Q: The target is a FadR family transcriptional regulator from Alphaproteobacteria, with this sequence: MEPTRHNRMNAVGVFSELRGEIEGGQLRPNDRLPAERELARRFSVSRGTIRRALGELESNGLVDVRPGSGTYVAGNGSTVGPTLENVRPLELIDVRFALEPHICRLAVLNAVKTDFDELEDLLTTMEAEANDASAFAGHDTMFHAKLAEITGNQLLMWISAQANSVRGHPEWVRMRHLTLEPKIITNYNRQHRSIVEAIRARDPEPAAKRMKDHLETARLATKPGPKRASN

The starting minibinder is: MSLMERLKEAFEKVIALLDEEDAEYARRSFSEILESSKDASPSILERRLGAAEYLYELIKKNPSRSRSKIELLAVAPST

The two are predicted to dock like this:
Amino acid sequence: MEPTRHNRMNAVGVFSELRGEIEGGQLRPNDRLPAERELARRFSVSRGTIRRALGELESNGLVDVRPGSGTYVAGNGSTVGPTLENVRPLELIDVRFALEPHICRLAVLNAVKTDFDELEDLLTTMEAEANDASAFAGHDTMFHAKLAEITGNQLLMWISAQANSVRGHPEWVRMRHLTLEPKIITNYNRQHRSIVEAIRARDPEPAAKRMKDHLETARLATKPGPKRASN
Amino acid sequence: MSLMERLKEAFEKVIALLDEEDAEYARRSFSEILESSKDASPSILERRLGAAEYLYELIKKNPSRSRSKIELLAVAPST
């Protein structure tokens, strides 16, 4: 209720608070920061002060300021990002095809009541977000991460998280925001429920198949050319 | 000019930045997107136009890995 006086701060203080949230994981790669006006209200400073702090975060590689779109946590600002910067989108899709159907098979074996409660909460939340691509994408990431968590396999969870962090790269985040259309989200939500239904029914091969089909349907163009570019 | 015509023009601008191999790939991808866009609402067309314009800026700013950027447009909805 009553922020302390040191919470009303200059640009250096705002920078330090936001950097702490990024490094502490409260703001994850590709998270969209609140608008400058909202941040100014939150920190009790002018919008000019927020702009200076965001400029310092950008200079330090911690955020990406995108005129007309907002400010995003940098995908490589605090992590092992350089290798992820060079991953082609189709390479990521190949990895997901190798991992996520099997994650669903394992989830069939390991899911318990509390897992289904959490999955239902995510499903319901995402279904309310059909017109908010950024919010949907964040919760969708959590849905797939939850499936990996259910496997109880910490190495698989880590591998899945590393691969999926590619989707946090600023270019992917921006393009997804522009192309993840409400009808696609509605179809995704139907597919998500179908996957969870198979897991609840303890049907491993249907669960894997539904995940595979889900990964195949979410494209604006379905038949890209050769996966390896010559040159 | 209609949104559909603007989208087509935006894709042509992207293609003009590309070498022959990437241009051929992009034409196939963009043709598929244009076909599905014929029945799209104005709000969807505006989103796709924004995506095409963003793709243009990405490639113009840094032509490295242009194929990867074209792929991104095709599969970015994948979540």

A: All structures and binding effects discussed here are computed, and none has been tested experimentally.

Q: With the starting binder as the reference, what does Y25E/E32L/V75I/A76S do?

A: It is predicted to be deleterious. Binder I75 reaches a hydrophobic patch of target P89, L90, I93 and W172, and S76 hydrogen-bonds to target Y188 and A218. However, E25 gives up the tyrosine's contact with target P224, and L32 cannot keep the glutamate's hydrogen bonds to target T222. The binder's tail also loses contacts with target D140 and Y188, so the losses may outweigh the gains.

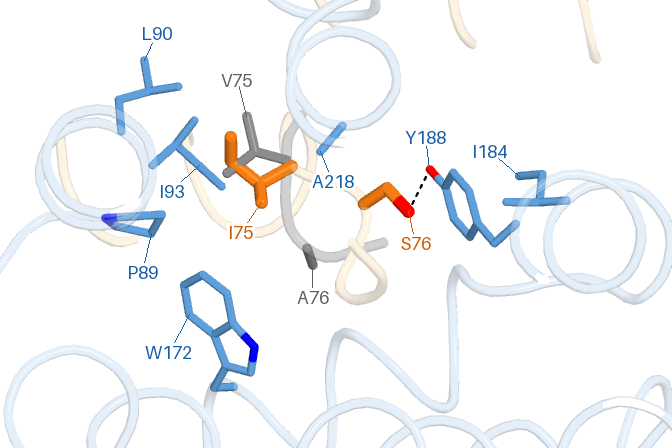
V75I and A76S near target P89, I93, W172 and Y188, with old side chains gray, new ones orange and target residues blue. These views use one predicted model apiece and draw its polar contacts as dashes; the text goes by what most predictions agree on, which may be fewer bonds.

Q: What about R47M/L73A?

A: The prediction is strongly deleterious, and the binder has no reliable placement. In the reference, binder R47 hydrogen-bonds to the backbone of target H177, which a methionine side chain cannot do. Alanine also offers less surface than L73 to target M175. Either loss could contribute.

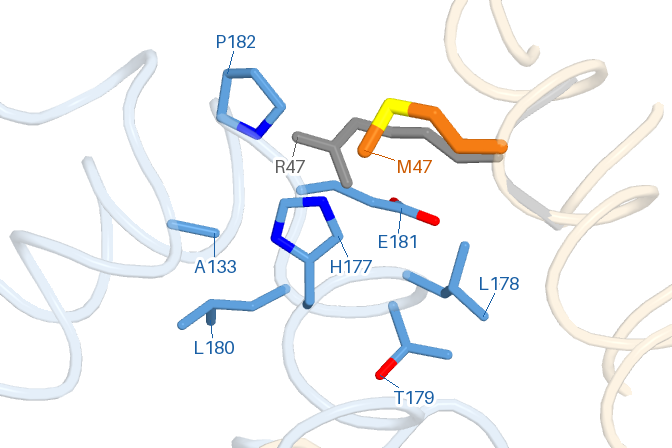
R47M near target H177, L178 and E181, overlaid on the reference pose.

Q: How does Y54H/L55D/E71A/S78D fare?

A: This variant is predicted to be strongly deleterious, with no dependable model of the complex. Binder Y54 normally lies against target R174, M175 and L178, a surface probably less suited to the smaller, more polar histidine, and L55D puts a charge beside M175. E71A removes the side chain that forms a salt bridge with target R88 and a hydrogen bond to the target's L90 backbone.

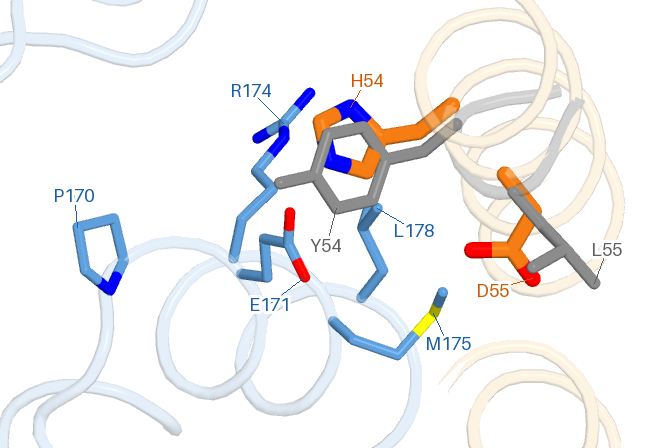
Y54H and L55D near target R174, M175 and L178, overlaid on the reference pose.

Q: And R47E/R67Q/K69E?

A: A strongly deleterious effect is predicted, and the binding mode is unresolved. Glutamate at binder position 47 cannot donate arginine's hydrogen bond to target H177. The two charge reversals, at 47 and 69, also put acids near target E181 and E171, respectively, which could cause repulsion. Binder R67 has no stable contact to lose.

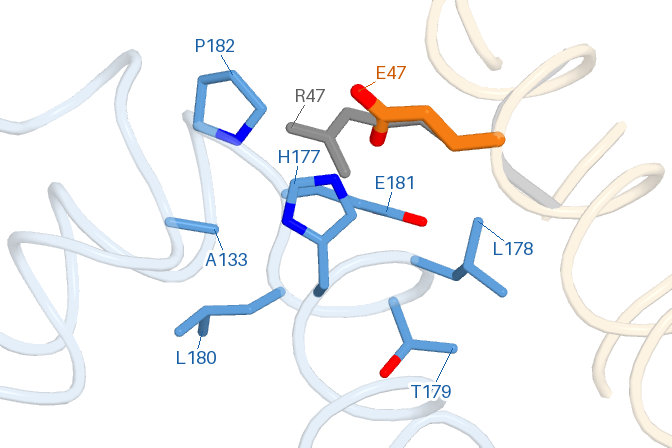
R47E near target H177 and E181, overlaid on the reference pose.

Q: What happens with Y25F/S29I/A74M/P77V?

A: It is predicted to be deleterious. The binder shifts, and although M74 meets target T222, neither F25 nor I29 holds a contact. In the reference, binder P77 nestles among target T179, L180, I184 and L220, whereas valine only grazes T179, suggesting that the compact proline ring fits better. The salt bridge from binder R48 to target E181 also disappears.

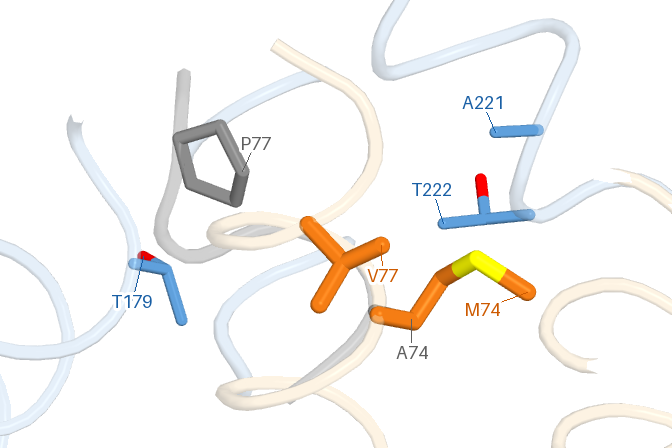
P77V and A74M near target T179, A221 and T222, with the old binder overlaid on the new pose.

Q: What is the effect of D19F/E32K/R67Y/L73D?

A: The combination is predicted to be strongly deleterious and yields no trustworthy pose. L73D places a carboxylate where leucine touches target M175, plausibly a poor match for that nonpolar side chain. E32K replaces a hydrogen-bonding partner of target T222, while binder D19 and R67 have no lasting target contacts. The individual effects cannot be separated.

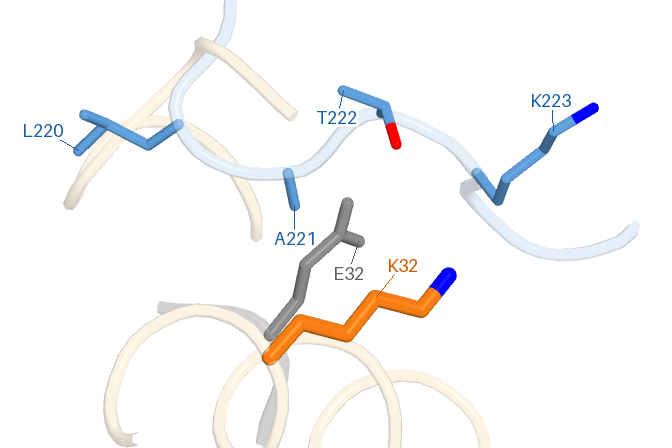
E32K near target A221, T222 and K223, overlaid on the reference pose.

Q: How about Y25F/A51V/L72E/L73K?

A: Here the predicted effect is strongly deleterious, leaving the binder's position uncertain. Binder L72 sits among target P89, E171, W172 and M175, with L73 also touching M175. Charging both probably spoils this largely hydrophobic contact, especially with an acid next to E171. Valine at binder position 51 might also crowd target L178.

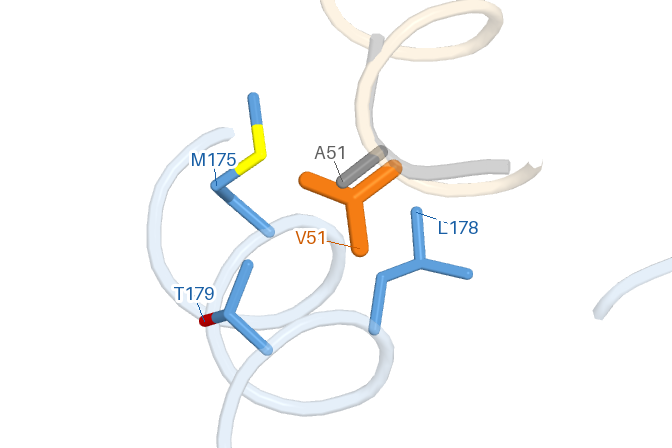
A51V near target M175, L178 and T179, overlaid on the reference pose.

Q: What does I33L/Y54R/L72F give?

A: It is predicted to be deleterious. The binder moves to a different site, where its R54 meets target L109 and lies near the like-charged R202, and its F72 touches target H102, R105, L109 and P204. Binder residue 33 loses target L220. The move suggests that the original surface around target M175 accommodates the arginine or the larger ring poorly.

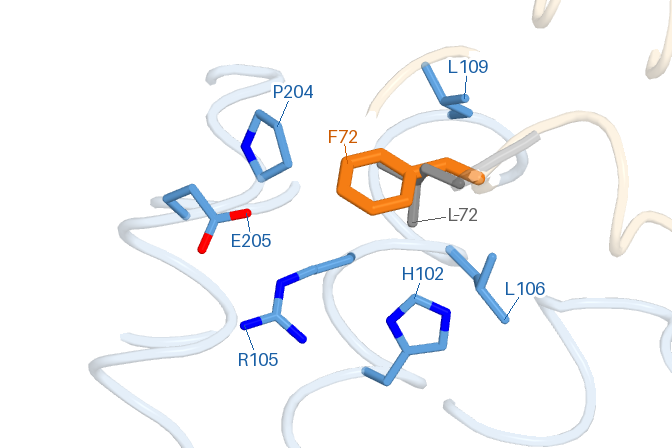
L72F near target H102, R105, L109 and P204, with the old binder overlaid on the new pose.

Q: What about K69I/E71Q?

A: This pair is predicted to be strongly deleterious, with no well-defined complex. Glutamine preserves the size of binder E71 but lacks the charge for its salt bridge with target R88. Since binder K69 only brushes target E171, the lost acid is the likelier cause, though it is not isolated.

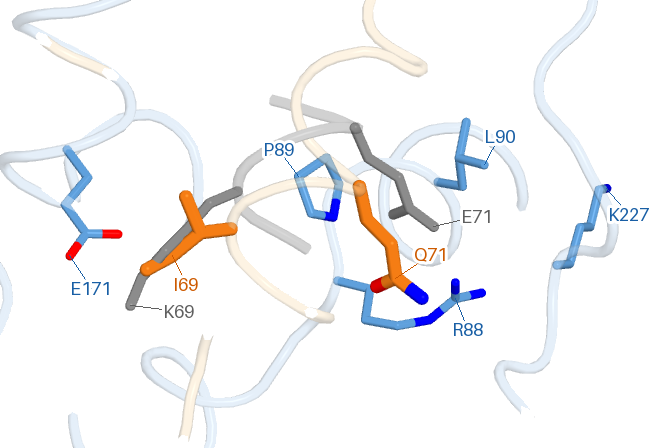
E71Q and K69I near target R88, L90 and E171, overlaid on the reference pose.

Q: And R28F/S78M?

A: The variant is predicted to be beneficial and becomes the reference. Binder R28 has no stable partner, but F28 rests against target K223 and P224, plausibly because a ring suits their nonpolar carbons and avoids repelling the lysine. M78 gives up serine's hydrogen bonds to target R96 and A218 and only skims target R167 and Y188. Elsewhere, binder K69 gains a salt bridge to target E171, while binder E32 loses its contacts.

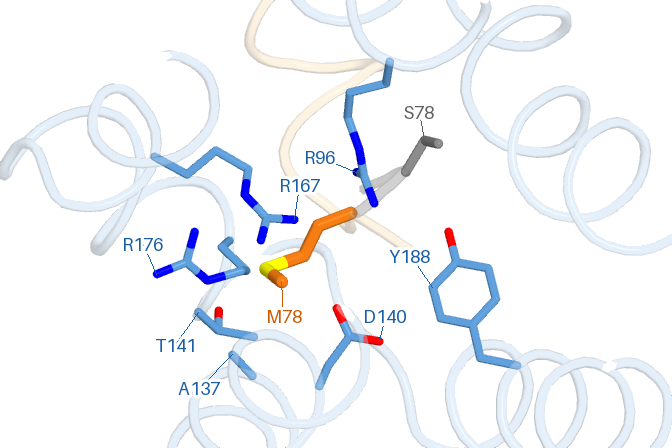
S78M near target R96, R167 and Y188.

Q: Against this reference, how does Y25E/E71N/P77L do?

A: It is predicted to be strongly deleterious. Binder E25 loses target T222 and P224, and L77 keeps target T179 but not L180. The shorter, neutral N71 trades the salt bridge with target R88 for hydrogen bonds to the backbone of target L84 and V87. The binder shifts and also loses its salt bridges to target E171 and E181, which the new contacts apparently cannot offset.

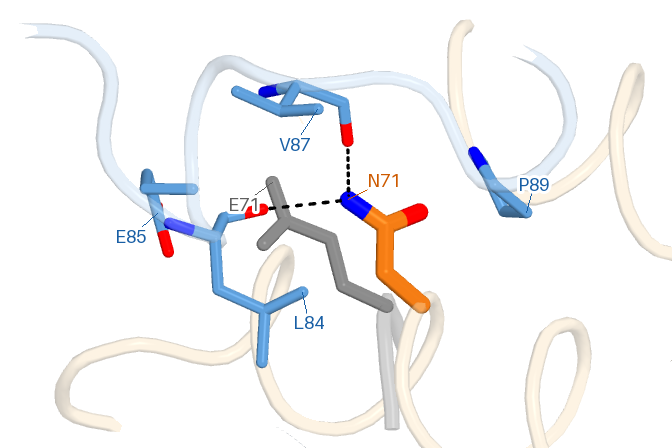
E71N near target L84, V87 and P89, with the old binder overlaid on the new pose.

Q: What comes of Y25F/E32K/R65K?

A: A beneficial effect is predicted, and all three replacements carry forward. Binder F25 lies against target T222, without tyrosine's hydrogen bond or its contact with target P224. K65 hydrogen-bonds to target N86, where arginine engages the backbone of target E85. Binder position 32 is already out of contact, so lysine may cost little there. These small changes do not clearly explain the gain.

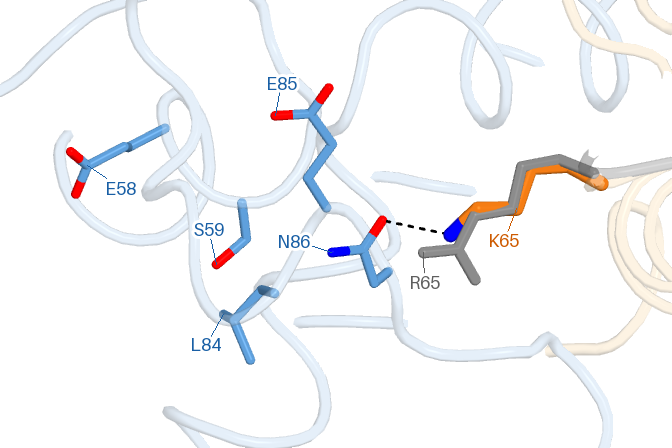
R65K near target E85 and N86.

Q: What does Y54W/E71K/L72E/V75L do?

A: The predicted result is strongly deleterious, and no binding mode is credible. E71K faces target R88 with a like charge, and L72E brings an acid to the mostly nonpolar site beside target E171. Larger side chains at binder 54 and 75 might also crowd target M175 and W172, respectively.

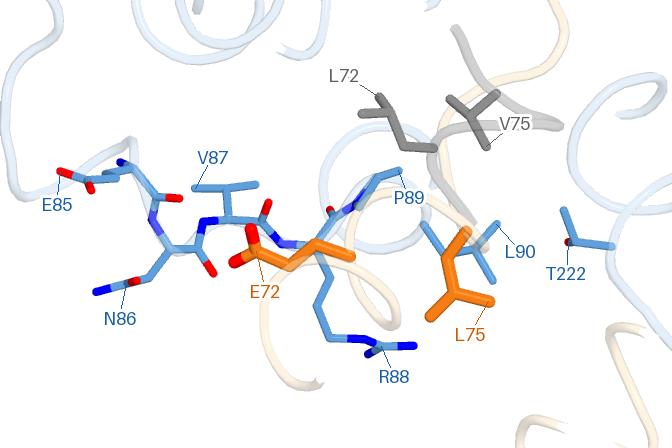
V75L and L72E near target R88, P89 and L90, overlaid on the reference pose.

Q: How does I15L/Y54F/K69A/T79L compare?

A: It is predicted to be beneficial, making it the new reference. Binder T79 hydrogen-bonds to target R96, H144 and D140, whereas L79 settles among target P89, L92, I93 and W172, largely taking over from binder V75. Burying leucine there may help. F54 keeps target R174, M175 and L178 and adds E171, so the tyrosine hydroxyl seems dispensable. A69 gives up the salt bridge to target E171, and L15 stays off the interface. No single replacement can be credited.

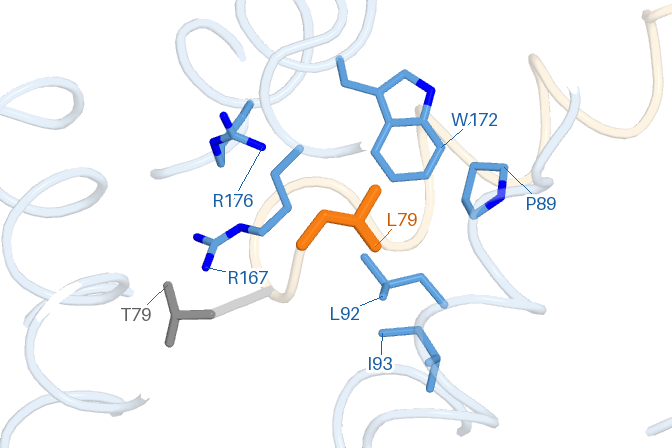
T79L near target P89, L92, I93 and W172, with the old binder overlaid on the new pose.

Q: What about F28M/L55K/E71D?

A: This one is predicted to be strongly deleterious. Binder M28 retains only target P224, losing the ring's contacts with T222 and K223, and K55 brings a charge against target M175. D71 keeps both the salt bridge to target R88 and the hydrogen bond to target L90, although its shorter reach may alter the fit. Binder R67 now sits near R88, a possible repulsion, and binder S29 and K65 lose hydrogen bonds.

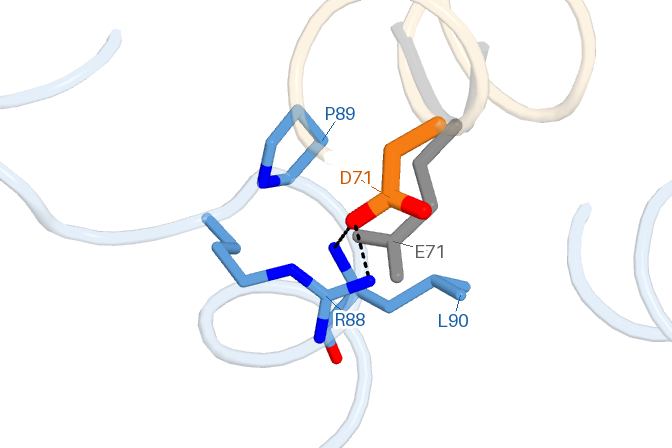
E71D near target R88, P89 and L90.

Q: And R48K/F54H/L72W/P77S?

A: It is predicted to be strongly deleterious, with no convincing placement. Lysine could in principle keep binder R48's salt bridge to target E181. However, H54 and S77 offer less nonpolar surface to target M175 and I184, respectively, and tryptophan may be too bulky for binder L72's place among target P89, W172 and M175.

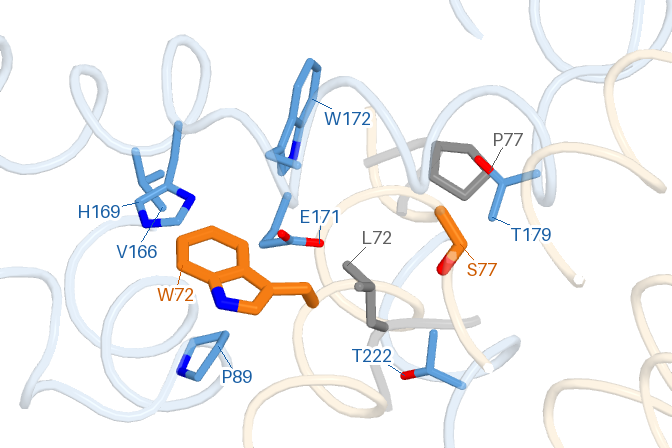
L72W and P77S near target P89, W172 and T179.

Q: What is the effect of R47H/L55Y?

A: Strongly deleterious is the prediction, and the pose cannot be pinned down. Binder R47 hydrogen-bonds to the backbone of both target H177 and L180, a span histidine probably cannot cover. Tyrosine also adds bulk where binder L55 only lightly touches target M175.

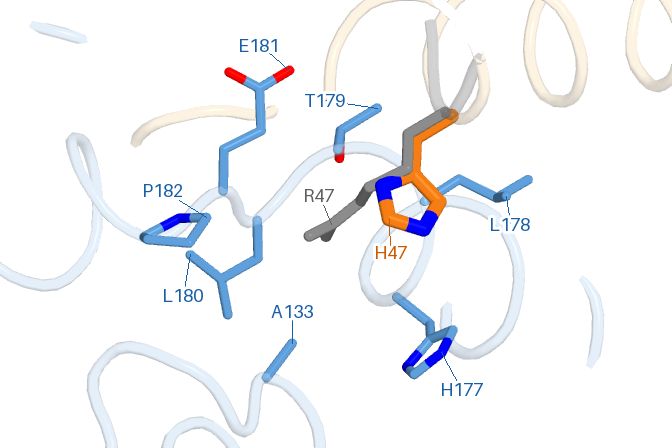
R47H near target H177, L180 and E181, overlaid on the reference pose.

Q: How does L58I/L73A/M78L fare?

A: It is predicted to be deleterious. Binder I58 still touches target E171, and A73 still reaches target M175. L78 keeps methionine's contacts with target I93, Y188, H214, L215 and A218 and adds a hydrogen bond from its backbone to Y188. Binder F25 and A74 lose target K223 and A221, respectively, but the contacts explain little; alanine may simply cover M175 less well.

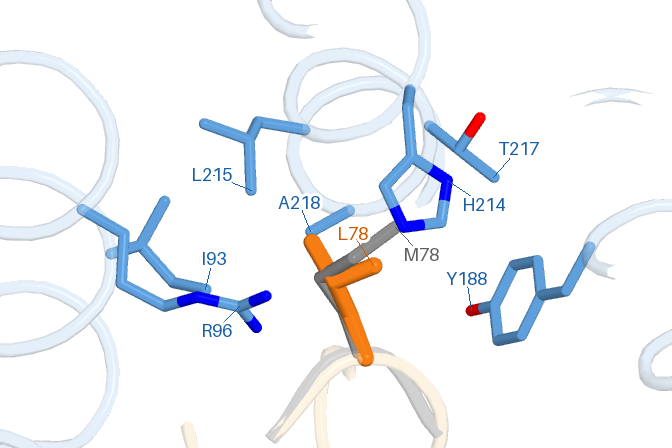
M78L near target I93, Y188, H214 and L215.

Q: Which design is best overall?

A: The one combining R28F/S78M, Y25F/E32K/R65K and I15L/Y54F/K69A/T79L. It is predicted to bind far better than the start, with a confidently modeled interface: MSLMERLKEAFEKVLALLDEEDAEFARFSFSKILESSKDASPSILERRLGAAEFLYELIKKNPSKSRSAIELLAVAPML

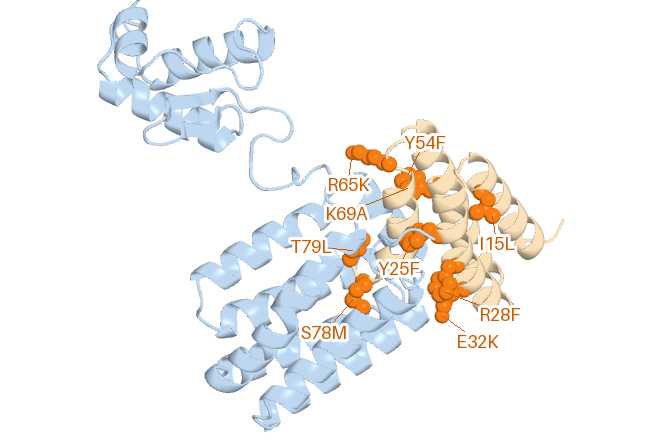
The final complex, with the target pale blue, the binder pale orange and side chains that differ from the start as orange spheres.

Q: What does this target want from a binder?

A: The predictions favor a hydrophobic core with polar anchors, though replacements come in groups, so each preference is an inference. Binder F54, L72 and L73 surround target M175. At the binder's tail, P77 fits against target T179, I184 and Y188, M78 lies by target I93 and L215, and L79 fills the patch around target L92 and W172. Binder rings at 25 and 28 cover target T222 to P224.

The favored anchors are binder E71, for target R88 and the L90 backbone, and binder R47, for the backbone of target H177 and L180, with R48 pairing with target E181. Every variant that replaces R47 or E71 is predicted to be strongly deleterious, even when the replacement looks conservative. The predictions also argue against charges at binder positions 54, 55, 72 and 73, large rings at 72, and giving up the proline at 77.